Substitutions in a minibinder for a PilZ domain-containing protein

The target is a PilZ domain-containing protein from Acidobacteriota.

Target sequence: MTKSRSQLDTSSKQGRQRRRFTRHRTDLPLTVTVLRQDGYVRLQGRCHEVAEAGLGGVISTALVSGEVVSLEFSIPDVSRPLVLRAVVRHRASFVHGFEFIGLSPEQRECILTFARPLPLVP

Starting binder sequence: GKINVKAEVDGKEIEVEVDESELKKIKFSSAAYKIIKRHLKLLKDLGVYDVDVTFLDEGISSELLILAMAVVLKKVLKKLKKKQ

The two are predicted to dock like this:
């Protein structure tokens, strides 16, 4: 089906949705869990921007584009943390762009409600 | 105190030392993220696309991590401009 994730994401379906969703500035602790050869590894970092379809984060170790990870972060006024699956779509050194996968309607609404009052990223 | 960090530029290790006192000069806020973004862009202009930073100390706070990454990028850029 897809030969290259970056080309597919920039060319049509995902690109159009991302153009319609604004990015909001934030600053939250972020935990990224990734599967490595010796098991799961938990990496610490911070989320510095969020949108309906993904988030931007800085973490302590570089990931590989295309990796599927688990993202965990807490939204203010929500008692339980969000635990989401995502794919690494782009990277500039330790700055990563994650695209959410398999969001439930509840998770999507939670993210939208959280992001709406936050400052916009130009 | 020194922060235990390993920096790699395009897969090649670069010697960088980070002292905690250097972090106090950067107010944690959007300023740290702006420093990171600006320096990554400057490094890209020099043909450097991957600067990987690994923190070897356990329990470093995420706030301190961001500040240290900003300092690492400044030092990497400085070293590459010196050609040594």
């Amino acid at each position: 089906m897809t030969k290259s994730r970056s080309q597919l994401d920039t060319s049509s379906k995902q690109g159009r949705q991302r153009r319609r969703f604004t990015r909001h500035r934030t600053d939250l602790p972020l935990t990224v869990t990734v599967l490595r050869q010796d098991g799961y590894v938990r990496l610490q970092g911070r989320c510095h921007e969020v949108a309906e379809a993904g988030l931007g984060g800085v973490i302590s170790t570089a990931l590989v584009s295309g990796e599927v990870v688990s993202l965990e972060f807490s939204i203010p006024d929500v008692s339980r943390p969000l635990v989401l699956r995502a794919v690494v779509r782009h990277r500039a050194s330790f700055v990563h762009g994650f695209e959410f996968i398999g969001l439930s309607p509840e998770q999507r609404e939670c993210i939208l409600t959280f992001a709406r009052p936050l400052p916009l990223v130009p | 105190g020194k922060i235990n960090v390993k920096a790699e530029v395009d897969g090649k290790e670069i010697e960088v030392e980070v002292d905690e006192s250097e972090l106090k000069k950067i107010k944690f806020s959007s300023a740290a993220y702006k420093i990171i973004k600006r320096h990554l862009k400057l490094l890209k202009d020099l043909g450097v696309y991957d600067v990987d930073v690994t923190f070897l100390d356990e329990g470093i706070s995420s706030e301190l991590l961001i500040l240290a990454m900003a300092v690492v990028l400044k030092k990497v850029l400085k070293k590459l401009k010196k050609k040594q």

Every structure and outcome here is a computed prediction about the binding interface, and none has been measured.

1. What does p.Tyr33Ala + p.Ile36Leu + p.Leu65Pro do to the starting binder, whose Tyr33 hydrogen-bonds to target Asp27 and lies against His48, while its Ile36 and Leu65 meet target Phe94 and Ser60? The variant is predicted to be strongly deleterious, with no reliable binding mode. Losing the aromatic ring and putting proline into a helix are both plausible causes. The starting sequence remains the working design.

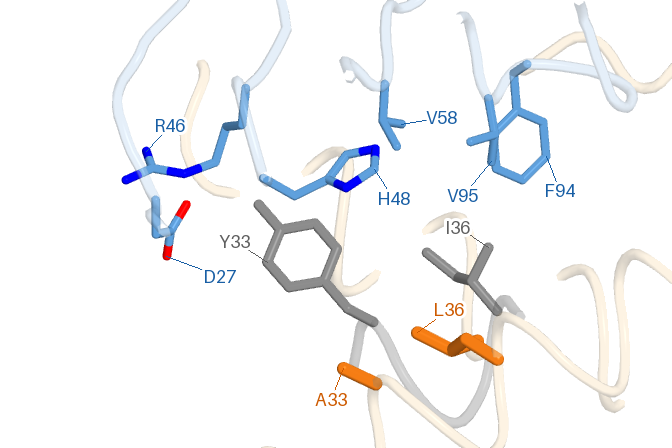
The p.Tyr33Ala and p.Ile36Leu sites near target Asp27, His48 and Phe94, with old side chains gray, new ones orange and target residues blue. Only one of the repeated predictions is pictured each time, with dashes for its possible hydrogen bonds; the text counts only contacts that most of the models share.

2. How does p.Tyr49Asn + p.Asp52Gln + p.Met69Phe fare, given that binder Tyr49 grazes target Ser93, Asp52 forms a salt bridge with target Arg91, and Met69 rests on target Val58, Ser60 and Phe94? It is far inferior by the score and cannot be placed with confidence. A rigid ring may not fit where flexible methionine does, although the other substitutions could also be responsible.

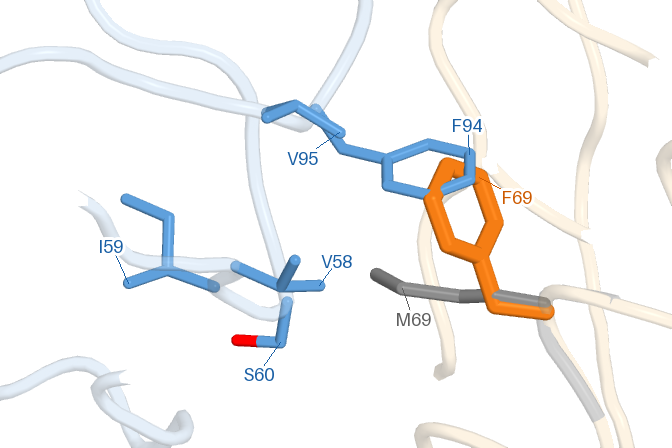
Binder p.Met69Phe beside target Val58, Ser60 and Phe94.

3. Binder Leu40 contacts target Val95, Glu63 lightly touches target Arg46, and Met69 covers target Val58, Ser60 and Phe94, so what follows from p.Leu40Val + p.Glu63Gln + p.Met69Gln? The predicted effect is severely deleterious, and the binder's position becomes uncertain. Shortening one nonpolar side chain and making another polar may together weaken the hydrophobic contact.

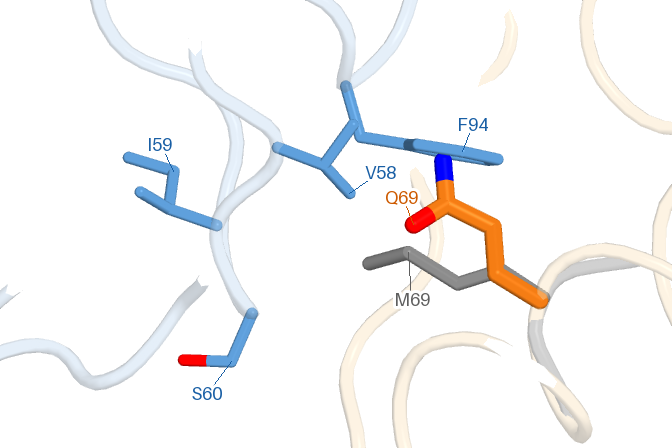
Binder p.Met69Gln with target Val58, Ser60 and Phe94.

4. What happens with p.Leu65Gln, at a binder leucine that lies against target Ser60? This substitution is predicted to be strongly beneficial, and the variant becomes the working design. Gln65 only brushes target Gln44, but binder Leu40, Ser62 and Glu63 gain packing against target Ser93, Gly45 and Arg46, respectively. Binder Phe28 leaves target Arg46, and the salt bridge from binder Asp52 to target Arg91 disappears. Glutamine may suit this polar edge better than leucine, letting the neighboring residues settle against the target.

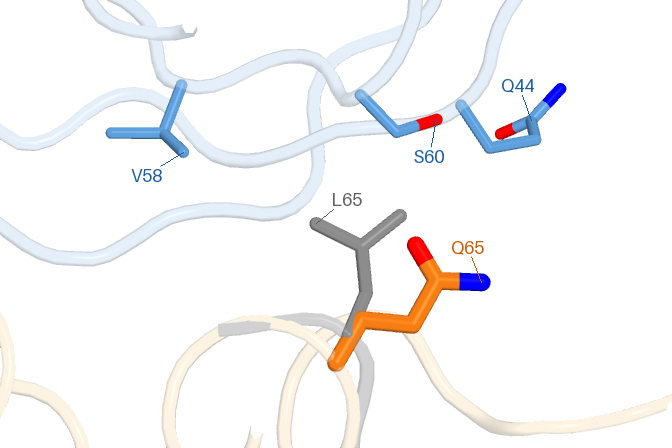
Binder p.Leu65Gln near target Gln44, Val58 and Ser60.

5. What is the effect of p.Ile36Leu + p.Asp52Phe + p.Phe55Gln, where binder Ile36 meets target Phe94, Asp52 now has no regular partner, and Phe55 lies on target Ser60? The variant falls far below the working design by the score and yields no dependable complex. Removing the Phe55 ring may cost packing, and even the conservative change at 36 alters the shape offered to target Phe94. Their effects cannot be separated from that of Phe52.

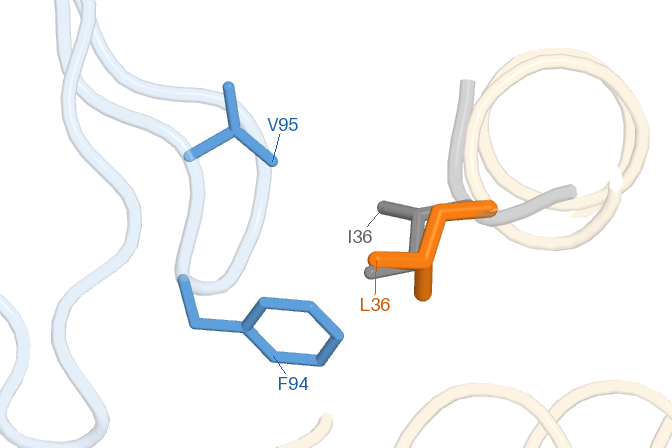
Binder p.Ile36Leu next to target Phe94 and Val95.

6. Binder Ile36 and Leu73 both contact target Phe94, and the backbone of binder Val51 hydrogen-bonds to target Ser93, so how does p.Ile36Met + p.Val51Ile + p.Leu73Thr compare? It is predicted to be highly deleterious. Met36 reaches target Val58 as well as Phe94, and Ile51 keeps the hydrogen bond while adding contact with Phe94. However, Thr73 scarcely reaches that ring, binder Val53 loses it, and binder Tyr33 lets go of target Asp27. A small polar threonine may cover the ring poorly, though it is not tested alone.

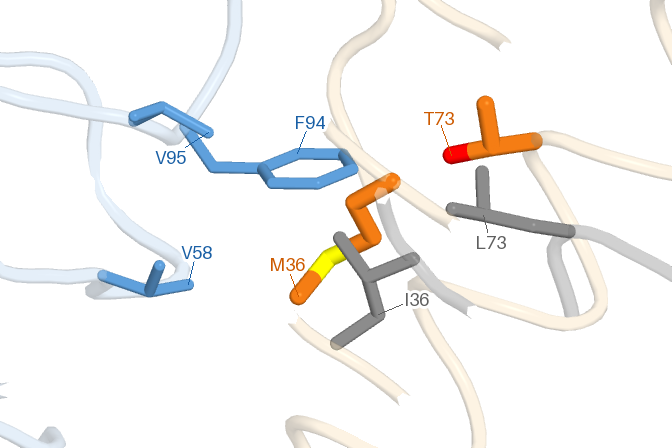
Binder p.Ile36Met and p.Leu73Thr around target Val58, Phe94 and Val95.

7. What comes of p.Asp50Gln + p.Phe55Leu + p.Met69Arg, when binder Asp50 pairs with target Arg91, Phe55 touches target Ser60, and Met69 sits on target Val58, Ser60 and Phe94? By the score the variant is greatly inferior, and no trustworthy placement emerges. It removes the charge needed for a salt bridge and brings another charge to a largely nonpolar patch, and either change could be costly.

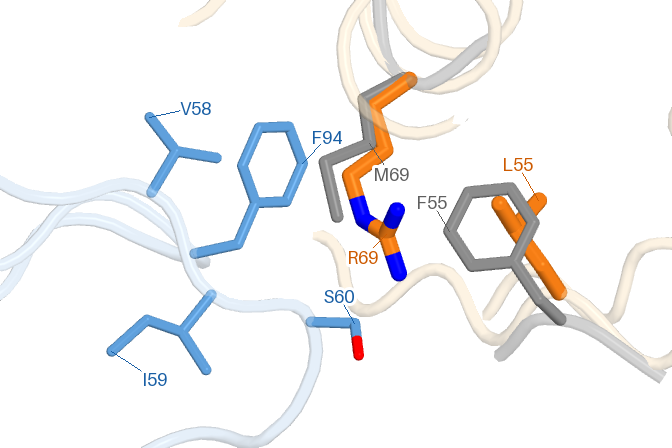
Binder p.Met69Arg and p.Phe55Leu near target Val58, Ser60 and Phe94.

8. How does the interface respond to p.Ser29Ala + p.Ile66Thr + p.Met69Leu, where binder Ser29 skims target Asp27 and Arg46, Ile66 presses on target Arg46 and Val58, and Met69 spans target Val58, Ser60 and Phe94? The combination is predicted to be beneficial and becomes the working design. Ala29 and Thr66 make only light contacts, both now including target His48, while Leu69 keeps just Phe94. Binder Tyr33 trades target Asp27 for packing and a hydrogen bond with Glu49. Binder Val53 leaves target Phe94, and binder Lys34 approaches the like-charged target Arg25. Compact side chains may let the helices seat differently, but no single substitution can be credited.

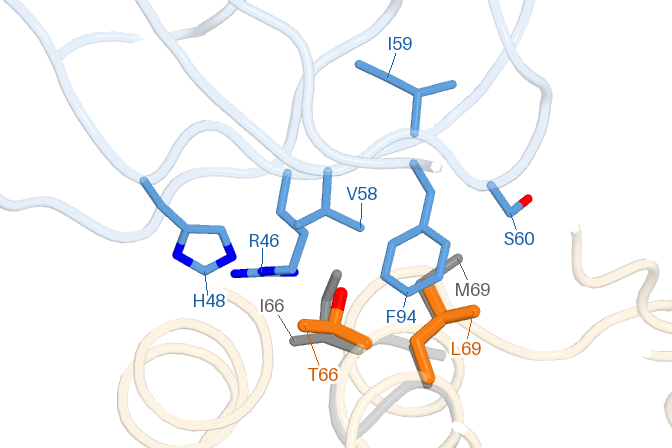
Binder p.Met69Leu and p.Ile66Thr facing target Arg46, His48, Val58 and Phe94.

9. Binder Ala29 lightly touches target Asp27, Arg46 and His48, Lys34 lies against the positively charged target Arg25, and Leu69 meets target Phe94, so what does p.Ala29Phe + p.Lys34Glu + p.Leu69Arg do? The result is much inferior by the score. Phe29 contacts target Asp27 and Arg46, Glu34 forms a salt bridge with target Arg25, and Arg69 lies on target Val58 and Phe94 while hydrogen-bonding to Ser60. Meanwhile, the hydrogen bond from binder Tyr33 to target Glu49 goes, as does the packing of binder Lys37 on target Val95 and binder Phe55 on target Ser60. The larger side chains may gain their contacts by disturbing the surrounding fit.

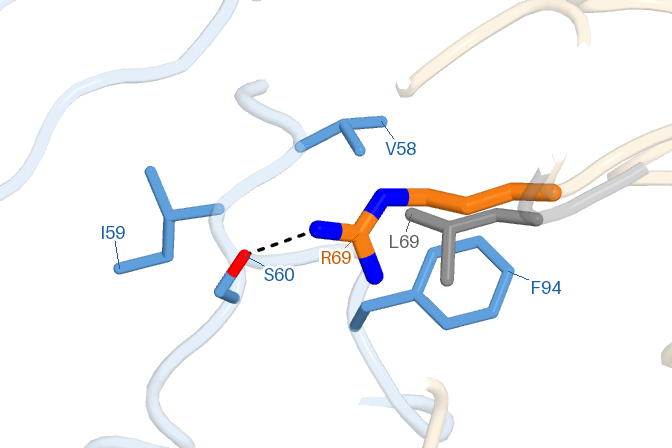
Binder p.Leu69Arg beside target Val58, Ser60 and Phe94.

10. What does p.Ser30Lys change, given that this binder serine only grazes target Asp27 and His48? It is predicted to be very deleterious, leaving the binding mode unresolved. Although lysine could in principle pair with the aspartate, its length or charge seems poorly tolerated here. A residue with little contact can still be sensitive to replacement.

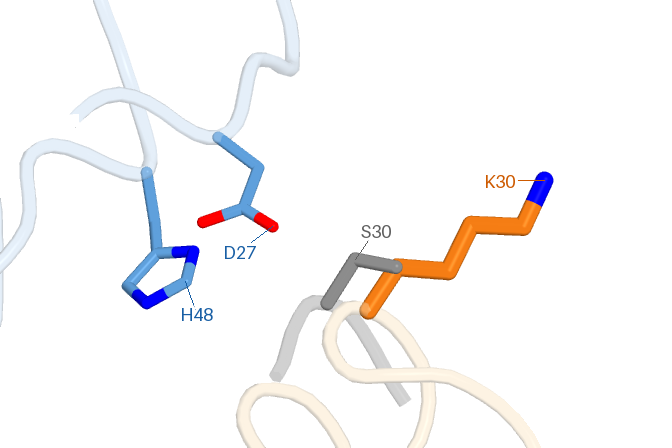
Binder p.Ser30Lys near target Asp27 and His48.

11. How does p.Ser30Lys + p.Leu40Ala + p.Val53Ala fare, with binder Ser30 just touching target Asp27 and His48, Leu40 covering target Ala92, Ser93 and Val95, and Val53 brushing target Ser60 and Phe94? The score places it far below the working design. The binder shifts, and none of the new residues holds a consistent contact. Binder Lys34 and Ile36 leave target Arg25 and Phe94, and binder Val51 loses its hydrogen bond to target Ser93. The alanines probably remove support, while Lys30 is already unfavorable alone.

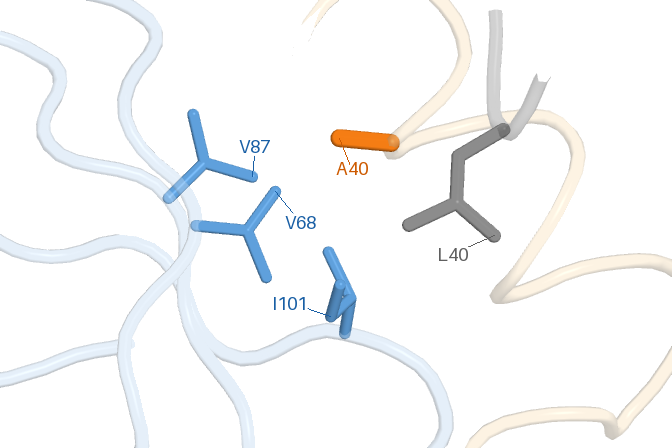
Binder p.Leu40Ala shown with target Val68, Val87 and Ile101.

12. What follows from p.Ser30Asn + p.Tyr33Phe + p.Leu69Met, when binder Ser30 skims target Asp27 and His48, Tyr33 lies on target His48, Glu49 and Val58 and hydrogen-bonds to Glu49, and Leu69 contacts target Phe94? A large deleterious effect is predicted, with no convincing arrangement of the two proteins. Phenylalanine lacks the hydroxyl for that hydrogen bond, and asparagine may crowd position 30. Methionine at 69 is compatible with earlier working designs, so it is a less obvious cause.

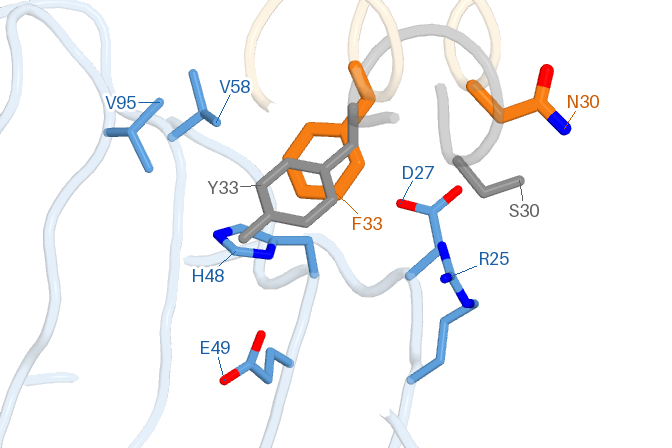
Binder p.Tyr33Phe and p.Ser30Asn near target Asp27, His48, Glu49 and Val58.

13. What does p.Leu40Ala do by itself, at the binder leucine covering target Ala92, Ser93 and Val95? The variant is far inferior by the score. Ala40 retains only target Ala92, the hydrogen bond from binder Val51 to target Ser93 breaks, and binder Lys34 leaves target Arg25. Binder Tyr33, Ile36 and Val51 pick up target Val95, Val58 and Phe94, respectively, without making up the loss. Leucine's reach probably helps hold this part of the interface in register.

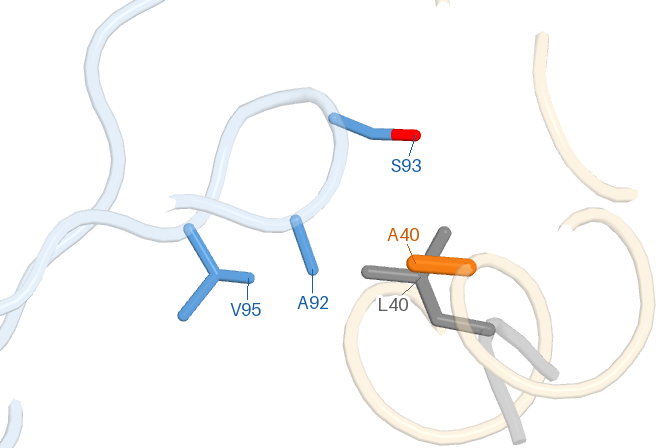
Binder p.Leu40Ala against target Ala92, Ser93 and Val95.

14. Binder Thr66 makes slight contact with target Arg46, His48 and Val58, so what is the effect of p.Thr66His? The substitution is predicted to be sharply deleterious, and the binder has no well-defined position. Both isoleucine and threonine are accommodated here, which suggests that a compact branched side chain fits where a broad imidazole ring does not.

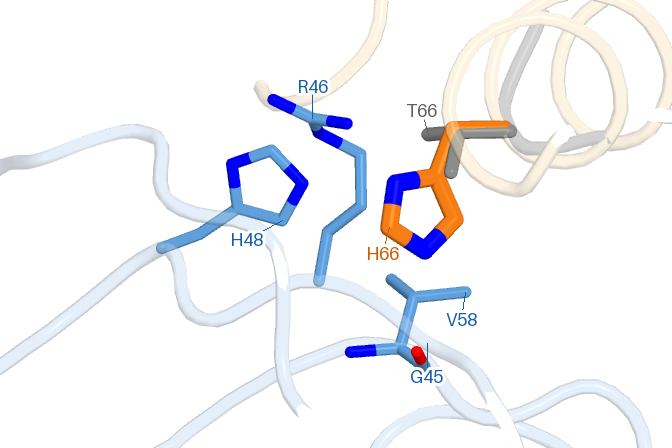
Binder p.Thr66His among target Gly45, Arg46, His48 and Val58.

15. How does p.Ala29Gly + p.Tyr33Lys + p.Leu69Val compare, given that binder Ala29 grazes target Asp27, Arg46 and His48, Tyr33 engages target His48, Glu49 and Val58, and Leu69 rests on target Phe94? It is greatly inferior by the score and gives no credible complex. Glycine may loosen the helix, lysine cannot reproduce tyrosine's flat packing surface, and valine may fall short of the target ring. Any of these could contribute.

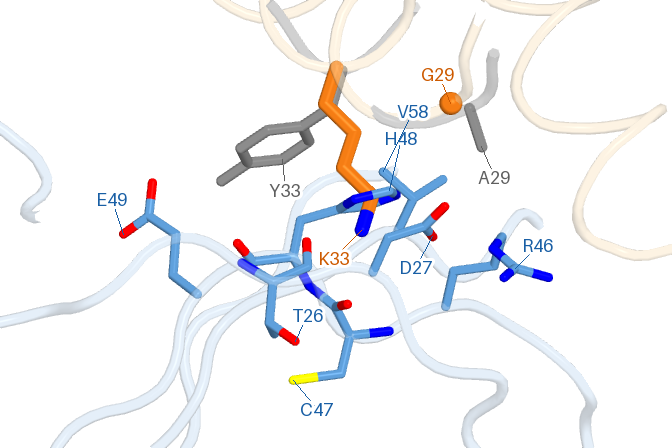
Binder p.Tyr33Lys and p.Ala29Gly near target Asp27, Arg46, His48 and Glu49.

16. What happens when p.Ala29Arg replaces the binder alanine that lightly touches target Asp27, Arg46 and His48? The prediction is strongly deleterious. Arg29 merely brushes target Gln44 and makes no salt bridge with Asp27, while binder Lys34 moves away from target Arg25. The long side chain may not fit the original site, and repulsion from target Arg46 could add to the problem.

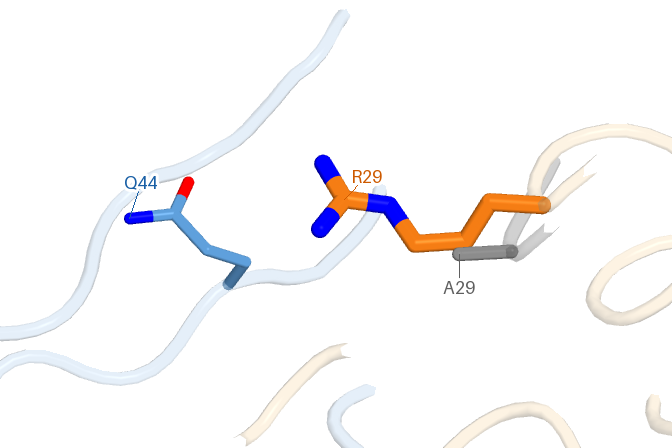
Binder p.Ala29Arg with target Gln44.

17. What does p.Ala29Ile do at the same binder position, next to target Asp27, Arg46 and His48? This variant is also far inferior by the score. The binder adopts a different orientation, in which Ile29 only skims target Tyr40. Since uncharged isoleucine fares poorly as well as arginine, size is the likelier shared cause.

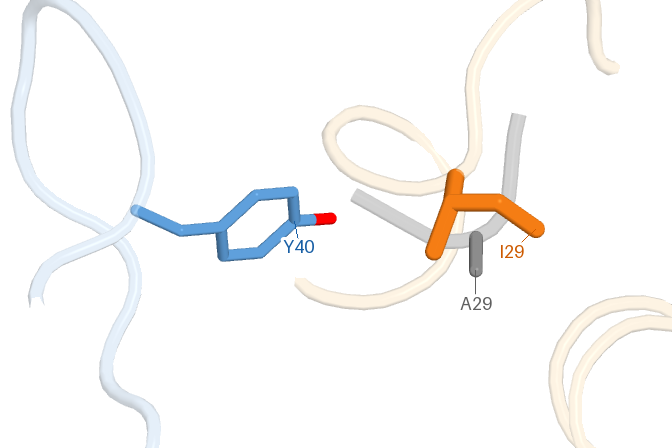
Binder p.Ala29Ile with target Tyr40.

The best design overall is variant 8, which carries p.Ser29Ala + p.Leu65Gln + p.Ile66Thr + p.Met69Leu. It is far superior to the starting binder by the score, and its interface is predicted with confidence.

Final binder sequence: GKINVKAEVDGKEIEVEVDESELKKIKFASAAYKIIKRHLKLLKDLGVYDVDVTFLDEGISSELQTLALAVVLKKVLKKLKKKQ

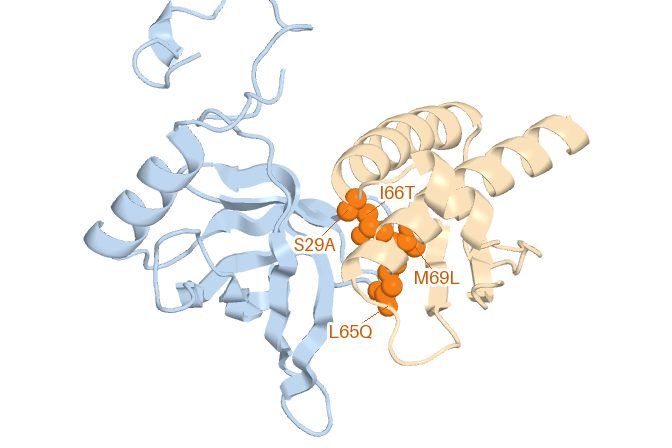
The whole final complex, with the target pale blue, the binder pale orange and the side chains that differ from the start as orange spheres.

The predictions favor a binder that covers the target's nonpolar patch with medium-sized aliphatic side chains. Binder Ile36, Leu69 and Leu73 surround target Phe94, while binder Leu40 spans target Ala92, Ser93 and Val95. The evidence is most direct for Leu40, where shortening to alanine is enough to cause a large predicted loss.

Around that patch, the favored design has an aromatic hydrogen-bond donor, Tyr33, and a positive Lys37, both engaging target Glu49. Binder Asp50 pairs with target Arg91, the Val51 backbone bonds to target Ser93, and Phe55 lies on target Ser60. Binder Ser62 hydrogen-bonds to target Gly45 and Arg46, with binder Glu63 also against Arg46. None of these binder residues is changed alone, so their individual importance is less certain.

At binder position 65, the predictions strongly favor polar glutamine over leucine. Near target Asp27, Arg46 and His48, they favor compact residues: alanine or serine at binder position 29, serine at 30, and threonine or isoleucine at 66. They argue against bulk at 29, lysine at 30 and histidine at 66. More tentatively, they also argue against polar or charged replacements facing target Phe94, and against adding contacts at the expense of the existing fit.